# Fitting a helical minibinder to a MobA-like NTP transferase domain

A surface that mixes aliphatic side chains, exposed backbone and charges of both signs poses an awkward problem: a binder has to cover the greasy parts without leaving polar groups stranded. Here that surface belonged to a MobA-like NTP transferase domain-containing protein from Desulfurococcaceae, and the binder was a 63-residue minibinder.

Target sequence: MTTSEVVLKMFKIPVCLIMAGGRGSRYGSPSKVVVNVCGKPLIEHVIDVVKPLCGCVVIAISKHTSGFAVITKLCSRLYVECVETLGEDYVEDLSLLIYSLPKPTLVVSGDVFTYTSVIEDFTVKALKTDGDVVTMTILKNGVEELIGISLFKGCGGSWSNIAYDSSKAIDVDTPSDLEIVERLCRQGMLTA

Starting binder: DKFEEEFREFLRKYIKEAFKEIKEFIKKFGNDKEAKEEVKEELKEKFGKEQEEDFEEFLELKQ

Co-folded model of the target and the binder:
């Protein structure tokens, strides 16, 4: 049994990295990651979704997001670690962090609404899929779109995609997206 | 369980030390592209080798 297989079996995923230092929100607010969904910040939903599957959660923040009280509170939680990156480019910030993290590492954008069962299903499939990086895509009108969820089994190089139906994950970019996610979150509370 | 908690604490310490190096680099060099590439190469070398060894040692000690 490899070190990665032992670690995954025990915790499922050693580290889950949440990218929450994103460059420039389109509506000028500090970040979508702190917008409330069902009375809870979106990034806290992301943490709560991935935490059951992870050994540690790492939140990549920037100068724009590190000053929020919500972020300060989340960064003090047990097995949640925060790192402030340069905040200049998502891809460059990720590439700097990924070399220091144990593999596999799950990478999730802080503005994505999804479910623990979806992340678990994706992770299992991704471990069986060839490639250093396996990326989730969402099918919209027959077109695969990136959703900001990837499993890094290495530091880059070869890529593979796994497509999911658009109901499985939603990135919150517009007020319309927020309305959809709010409704889904409320429906989940009633059925839970 | 106790083993899971100890492994999670090992991870937490390991990550904090790695990010201390990234933080010091950012503090010293800001957005210098060449310095950023040098740090990435240094981290790639360090963690591509030492991380595997540290995990194996931890697992052996906890059997």
């Amino acid at each position: 049994m490899t070190t990665s297989e032992v670690v995954l079996k025990m915790f499922k995923i050693p580290v889950c990295l949440i990218m929450a230092g994103g460059r420039g929100s389109r509506y000028g607010s500090p970040s979508k990651v702190v917008v409330n969904v069902c009375g809870k910040p979106l990034i806290e939903h992301v943490i709560d979704v991935v935490k059951p599957l992870c050994g540690c959660v790492v939140i990549a923040i920037s100068k724009h997001t590190s000053g929020f009280a919500v972020i300060t509170k989340l960064c003090s939680r047990l097995y949640v670690e925060c790192v402030e990156t340069l905040g200049e480019d998502y891809v460059e910030d990720l590439s700097l962090l990924i070399y220091s993290l144990p593999k596999p590492t799950l990478v999730v954008s802080g503005d994505v609404f999804t479910y623990t069962s979806v992340i678990e299903d994706f992770t299992v499939k991704a471990l069986k899929t060839d490639g250093d990086v396996v990326t989730m895509t969402i099918l919209k009108n027959g077109v695969e779109e990136l959703i900001g969820i990837s499993l890094f089994k290495g530091c880059g190089g070869s890529w593979s995609n796994i497509a999911y139906d658009s109901s499985k994950a939603i990135d919150v970019d517009t007020p319309s997206d927020l309305e959809i996610v709010e409704r889904l979150c409320r429906q989940g509370m009633l059925t839970a | 369980d106790k083993f899971e908690e100890e492994f999670r604490e090992f991870l937490r310490k390991y990550i904090k030390e790695a990010f201390k190096e990234i933080k010091e680099f950012i503090k010293k060099f800001g957005n210098d592209k060449e310095a950023k590439e040098e740090v990435k190469e240094e981290l790639k070398e360090k963690f591509g080798k030492e991380q595997e060894e540290d995990f194996e040692e931890f697992l052996e000690l906890k059997q």

All structures and outcomes were computed, and none was confirmed by experiment. Each variant was built on, and compared with, the best design so far, called the template.

## The Pro14 patch and neighboring loops

The first variant paired L11T with D54F, and predicted binding strengthened greatly. The starting design had no convincing placement on the target. Now binder Thr11, in helix 1, lay against target Pro14 and Cys56, while binder Phe54, in helix 2, spanned target Pro14 and Pro102. An aromatic ring plausibly suited these prolines better than a carboxylate, although neither change was tested alone. This variant became the template.

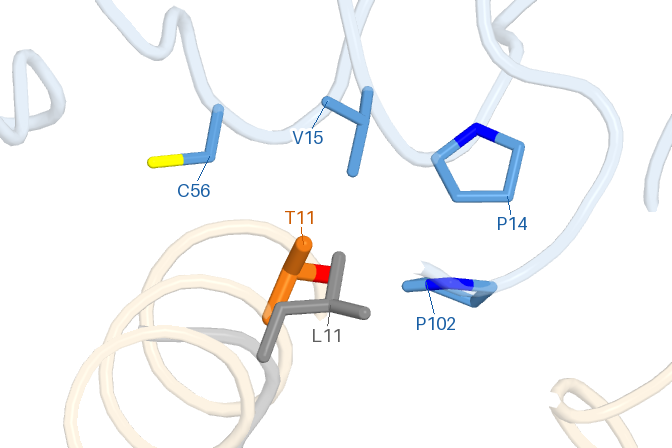
L11T beside target Pro14, Val15, Cys56 and Pro102, with the old side chain gray, the new one orange and target residues blue. In every panel, a dashed line is a polar contact in that particular model; only those that persist from model to model count as bonds in the text.

With R8F, predicted affinity fell below the template's. In helix 1, binder Arg8 had hydrogen-bonded to the backbone of target Lys51 and Cys54, despite the nearby positive charge of target Lys12. Phenylalanine rested on target Cys56, Leu78 and Tyr79, but that packing apparently did not repay the loss of a polar side chain. The change was dropped.

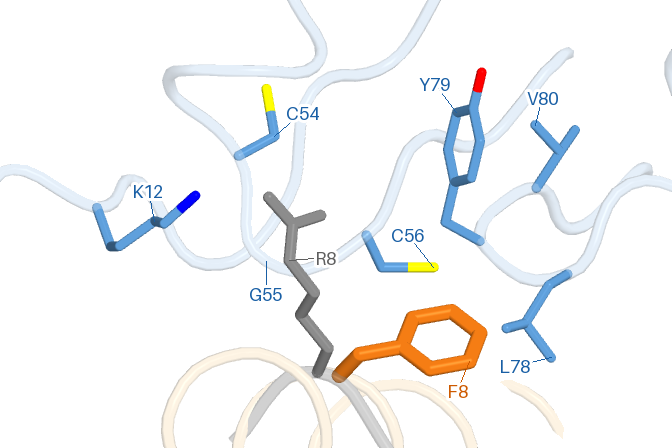
R8F with target Lys12, Cys54, Cys56, Leu78 and Tyr79.

## The strands and the helix around Leu96

When F19S, Q51M and E52K were made together, binding was expected to be far poorer. Binder Phe19, in helix 1, had covered target Val58, Val83, Leu97 and Leu101, while Gln51 and Glu52 in binder helix 2 had touched target Thr3. The variant could no longer be placed reliably and was discarded. Stripping the ring from that hydrophobic cluster was a likely contributor.

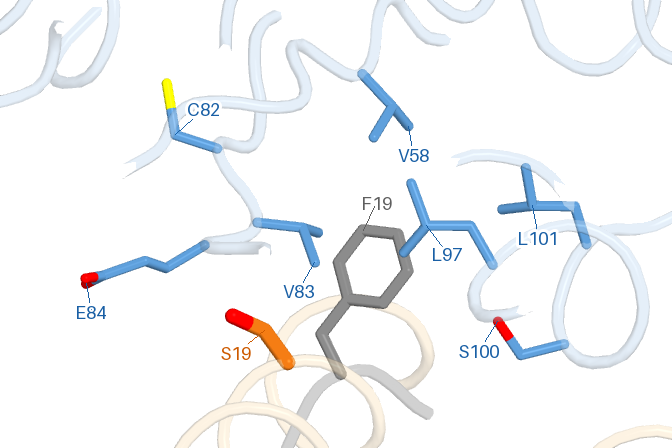
F19S with target Val58, Val83, Leu97 and Leu101.

Introducing A18H, I26H and K40D sharply decreased predicted affinity, so the template stood. Binder Ala18 and Ile26, in helix 1, had only grazed the target. Binder Lys40, in helix 2, had hydrogen-bonded to target Ser95 and lain along Leu96 and Tyr99. No dependable complex remained to inspect, but a short carboxylate may have replaced that long side chain poorly, or the histidines may have been hard to accommodate.

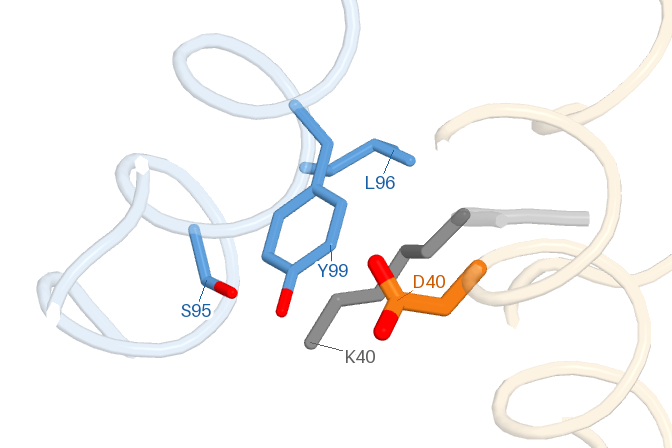
K40D with target Ser95, Leu96 and Tyr99, the variant laid onto the earlier design's pose.

The computed effect of Y14S, K16E and L43D on binding was strongly negative. Binder Tyr14, Lys16 and Leu43 had met target Pro102, Glu81 and Ser100, respectively. The binder now sat differently, with its Ser14 just brushing the proline and neither new acid holding a contact. Lost packing and repulsion from target Glu81 were both plausible causes, and none of the changes was kept.

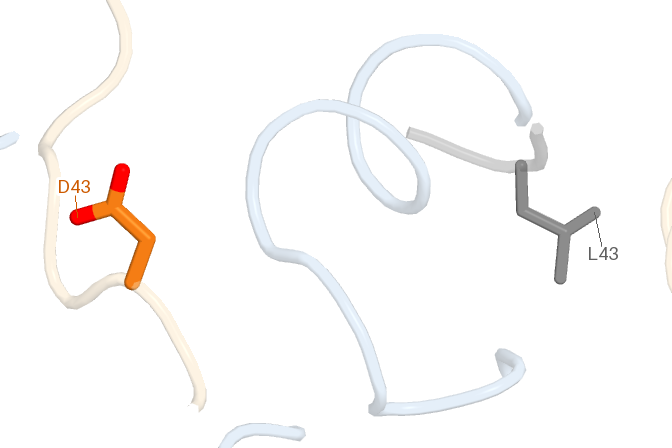
L43D, with the old binder laid onto the new pose and no target residue close enough to draw.

## Along helix 2

Next came K36R, L43V and F55Y, which strengthened predicted binding and gave a new template. Binder Tyr55 preserved the old ring's contacts with target Thr3, Val6, Val7 and Pro14 and added a hydrogen bond to the backbone of target Lys12. Binder Val43 touched target Tyr99 as well as Ser100, while binder Arg36 exchanged a salt bridge to target Glu92 for contact with Leu86. The added hydroxyl was an attractive explanation, but the gain belonged to the set.

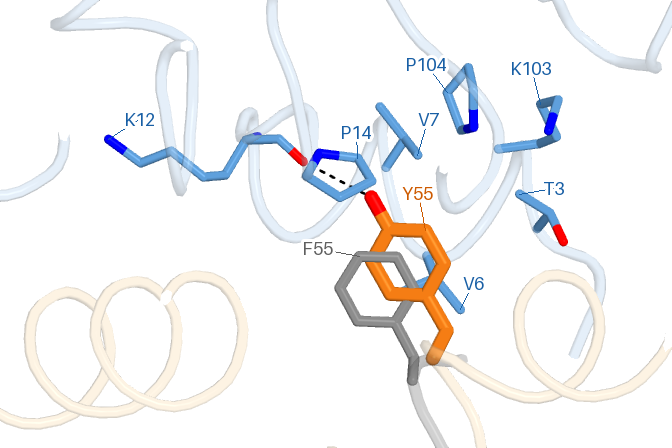
F55Y with target Thr3, Val6, Val7, Lys12 and Pro14.

With R36I and F54L, modelled affinity diminished, and both were dropped. Binder Ile36 still reached target Leu86 and also touched Glu92, but binder Leu54 lost the ring's hold on target Pro14 and Pro102. Leucine may have been too small to bridge the prolines, though removing the arginine could also have mattered.

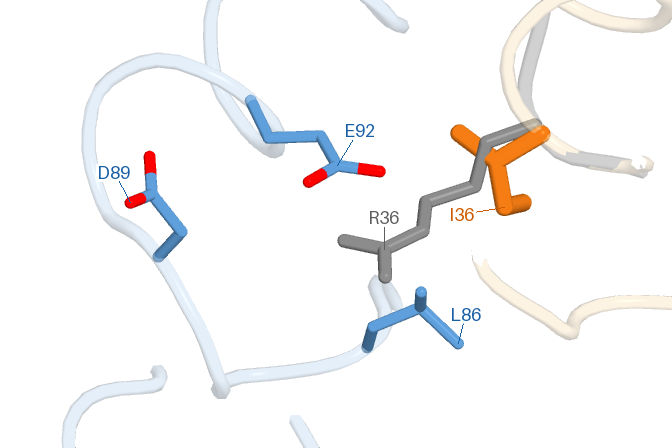
R36I with target Leu86, Asp89 and Glu92.

## The charged edge of helix 1

When K16R was made, binding was expected to be comparable. Either side chain formed a salt bridge with target Glu81, so the shape of the cation seemed unimportant. The template kept lysine.

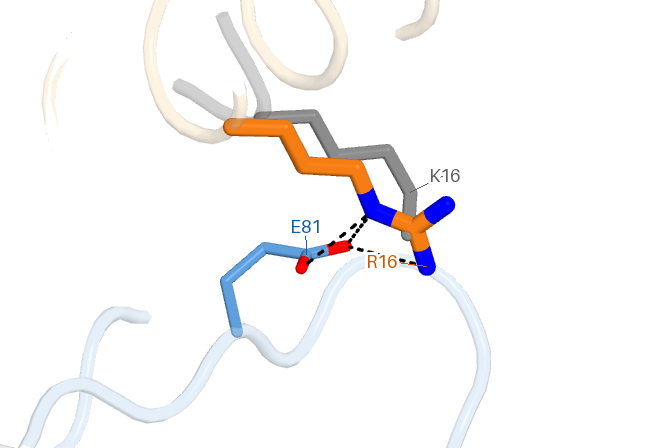
K16R with target Glu81.

Introducing R8D left predicted affinity about unchanged. Binder Asp8 turned the repulsion from target Lys12 into a salt bridge, but gave up arginine's backbone hydrogen bonds and its contact with target Tyr79. Gains and losses apparently cancelled, and arginine stayed.

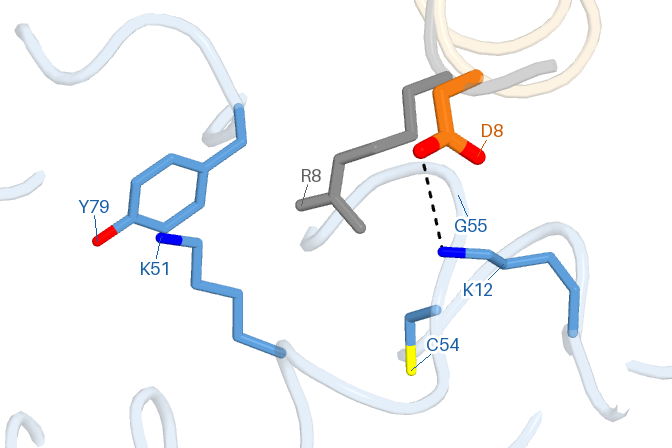
R8D with target Lys12, Lys51, Cys54, Gly55 and Tyr79.

## Around Tyr99 and Ser100

The modelled effect of I22L and F47W on binding was negative. Binder Leu22, in helix 1, settled against target Leu97, which isoleucine had only skimmed. Binder Trp47, in helix 2, met target Ser100 just as phenylalanine had. Elsewhere, binder Thr11 left target Pro14, and binder Tyr14 lost its hydrogen bond to the backbone of target Ser100. The new shapes may have nudged the helices out of position, and the pair was not kept.

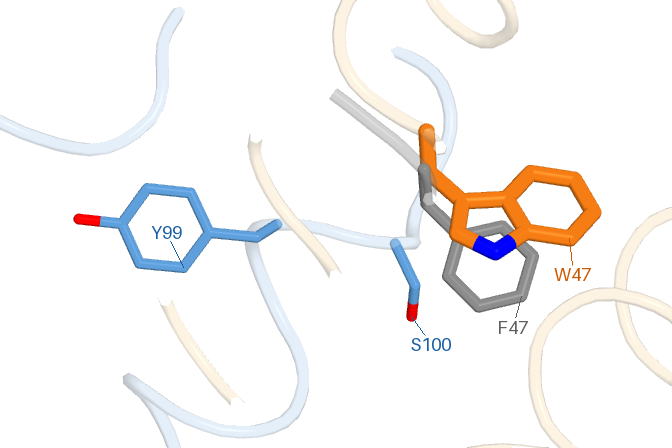
F47W with target Tyr99 and Ser100.

Combining R8I with F47Q greatly weakened predicted binding, leaving the template in place. Of arginine's contacts, binder Ile8 retained only target Gly55. Binder Gln47 touched target Tyr99 and Ser100 but offered less nonpolar surface than the ring. A preference for polarity at binder position 8 would fit all the residues tried there, although the glutamine could have shared the blame.

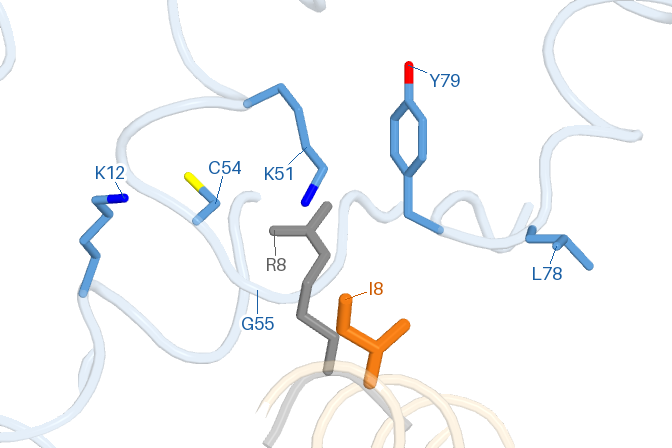
R8I with target Lys12, Lys51, Cys54, Gly55 and Tyr79.

With F29H, K40L and E50V, predicted affinity improved, and all three entered the template. Binder Val50 reached target Leu101, where glutamate had made no lasting contact. Binder Leu40 lay against target Ser95 and Tyr99, whereas lysine had met Ser95 and Leu96. Binder position 29, in helix 1, held no contact before or after. A more hydrophobic face on helix 2 was the simplest interpretation.

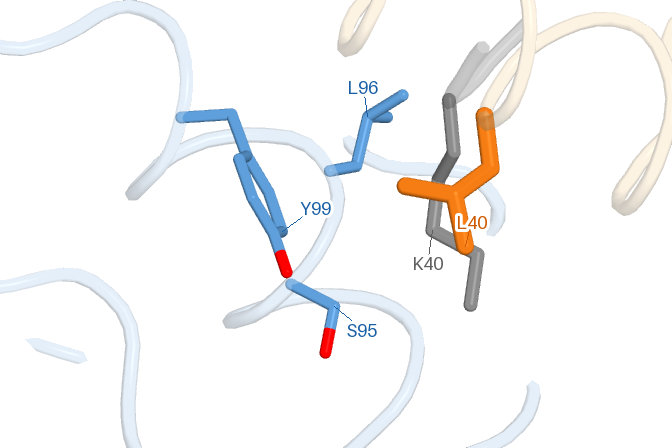
K40L with target Ser95, Leu96 and Tyr99.

## The loops carrying Pro14 and Lys103

When T11M was made, binding was expected to be poorer. Binder Met11 kept target Cys56 and reached Val15 and Pro102, but let go of Pro14. Binder Tyr14 and Ile15 meanwhile lost target Pro102 and Val15, respectively. The longer side chain seemed to displace its neighbors, and threonine was retained.

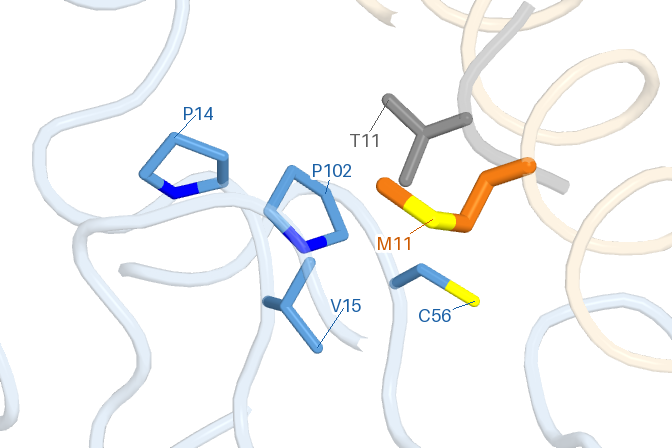
T11M with target Pro14, Val15, Cys56 and Pro102.

Introducing Q51T increased predicted affinity and produced a new template. In helix 2, binder Gln51 had simply leaned on target Lys103, whereas threonine also hydrogen-bonded to its backbone. Binder Arg8 regained backbone bonds to target Lys51 and Cys54, although binder Tyr14 lost its contacts with target Ser100 and Pro102. The short side chain probably held its hydroxyl at a suitable distance from the loop.

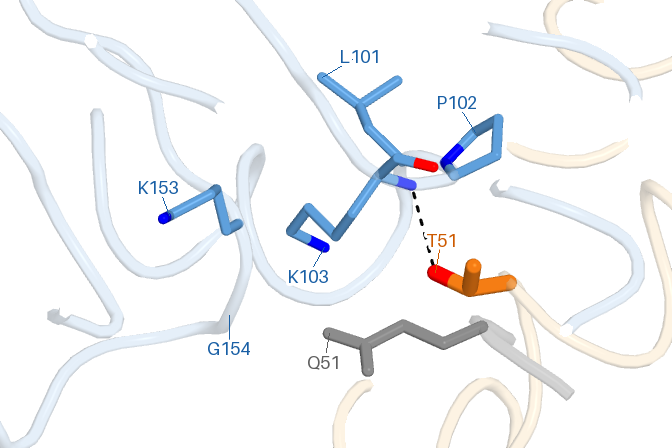
Q51T with target Leu101, Pro102 and Lys103.

The computed effect of F7N, K16R and K44Q on binding was strongly negative, with no credible complex remaining. Binder Phe7, in helix 1, had nestled among target Val7, Lys12, Ile13, Pro14 and Gly55. Binder Lys16 and Lys44 had touched target Glu81 and Tyr99, respectively. Since K16R alone had been neutral on an earlier template, suspicion fell mainly on the lost ring, without excluding K44Q. The variant was discarded.

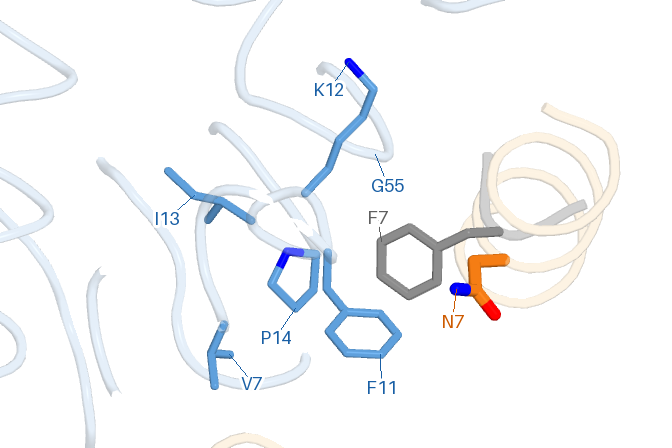
F7N with target Val7, Lys12, Ile13, Pro14 and Gly55.

## The whole interface

The best design carried L11T, F29H, K36R, K40L, L43V, E50V, Q51T, D54F and F55Y. It was predicted to bind far better than the start, through a confidently modelled interface.

Final binder: DKFEEEFREFTRKYIKEAFKEIKEFIKKHGNDKEAREEVLEEVKEKFGKVTEEFYEEFLELKQ

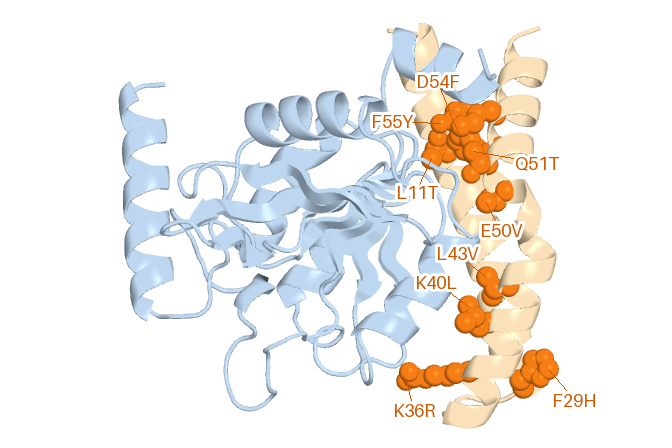
The final complex, with the target pale blue, the binder pale orange and side chains that differ from the start as orange spheres.

The predictions favored aromatic rings on the target's nonpolar patches: binder Phe7, Phe54 and Tyr55 around target Pro14, and binder Phe19 over target Val58, Val83 and Leu101. Binder Leu40, Val43, Phe47 and Val50 supplied a hydrophobic face along target Leu96 to Pro102. Most of this evidence came from grouped changes.

Single changes supported compact threonines at binder positions 11 and 51, the latter bonding to the backbone of target Lys103. They also favored a charged residue at binder position 8 and allowed either lysine or arginine opposite target Glu81. The predictions argued against extra length at binder position 11, hydrophobic residues at position 8, and combinations that removed the anchoring rings or put aspartate on the contact face of helix 2.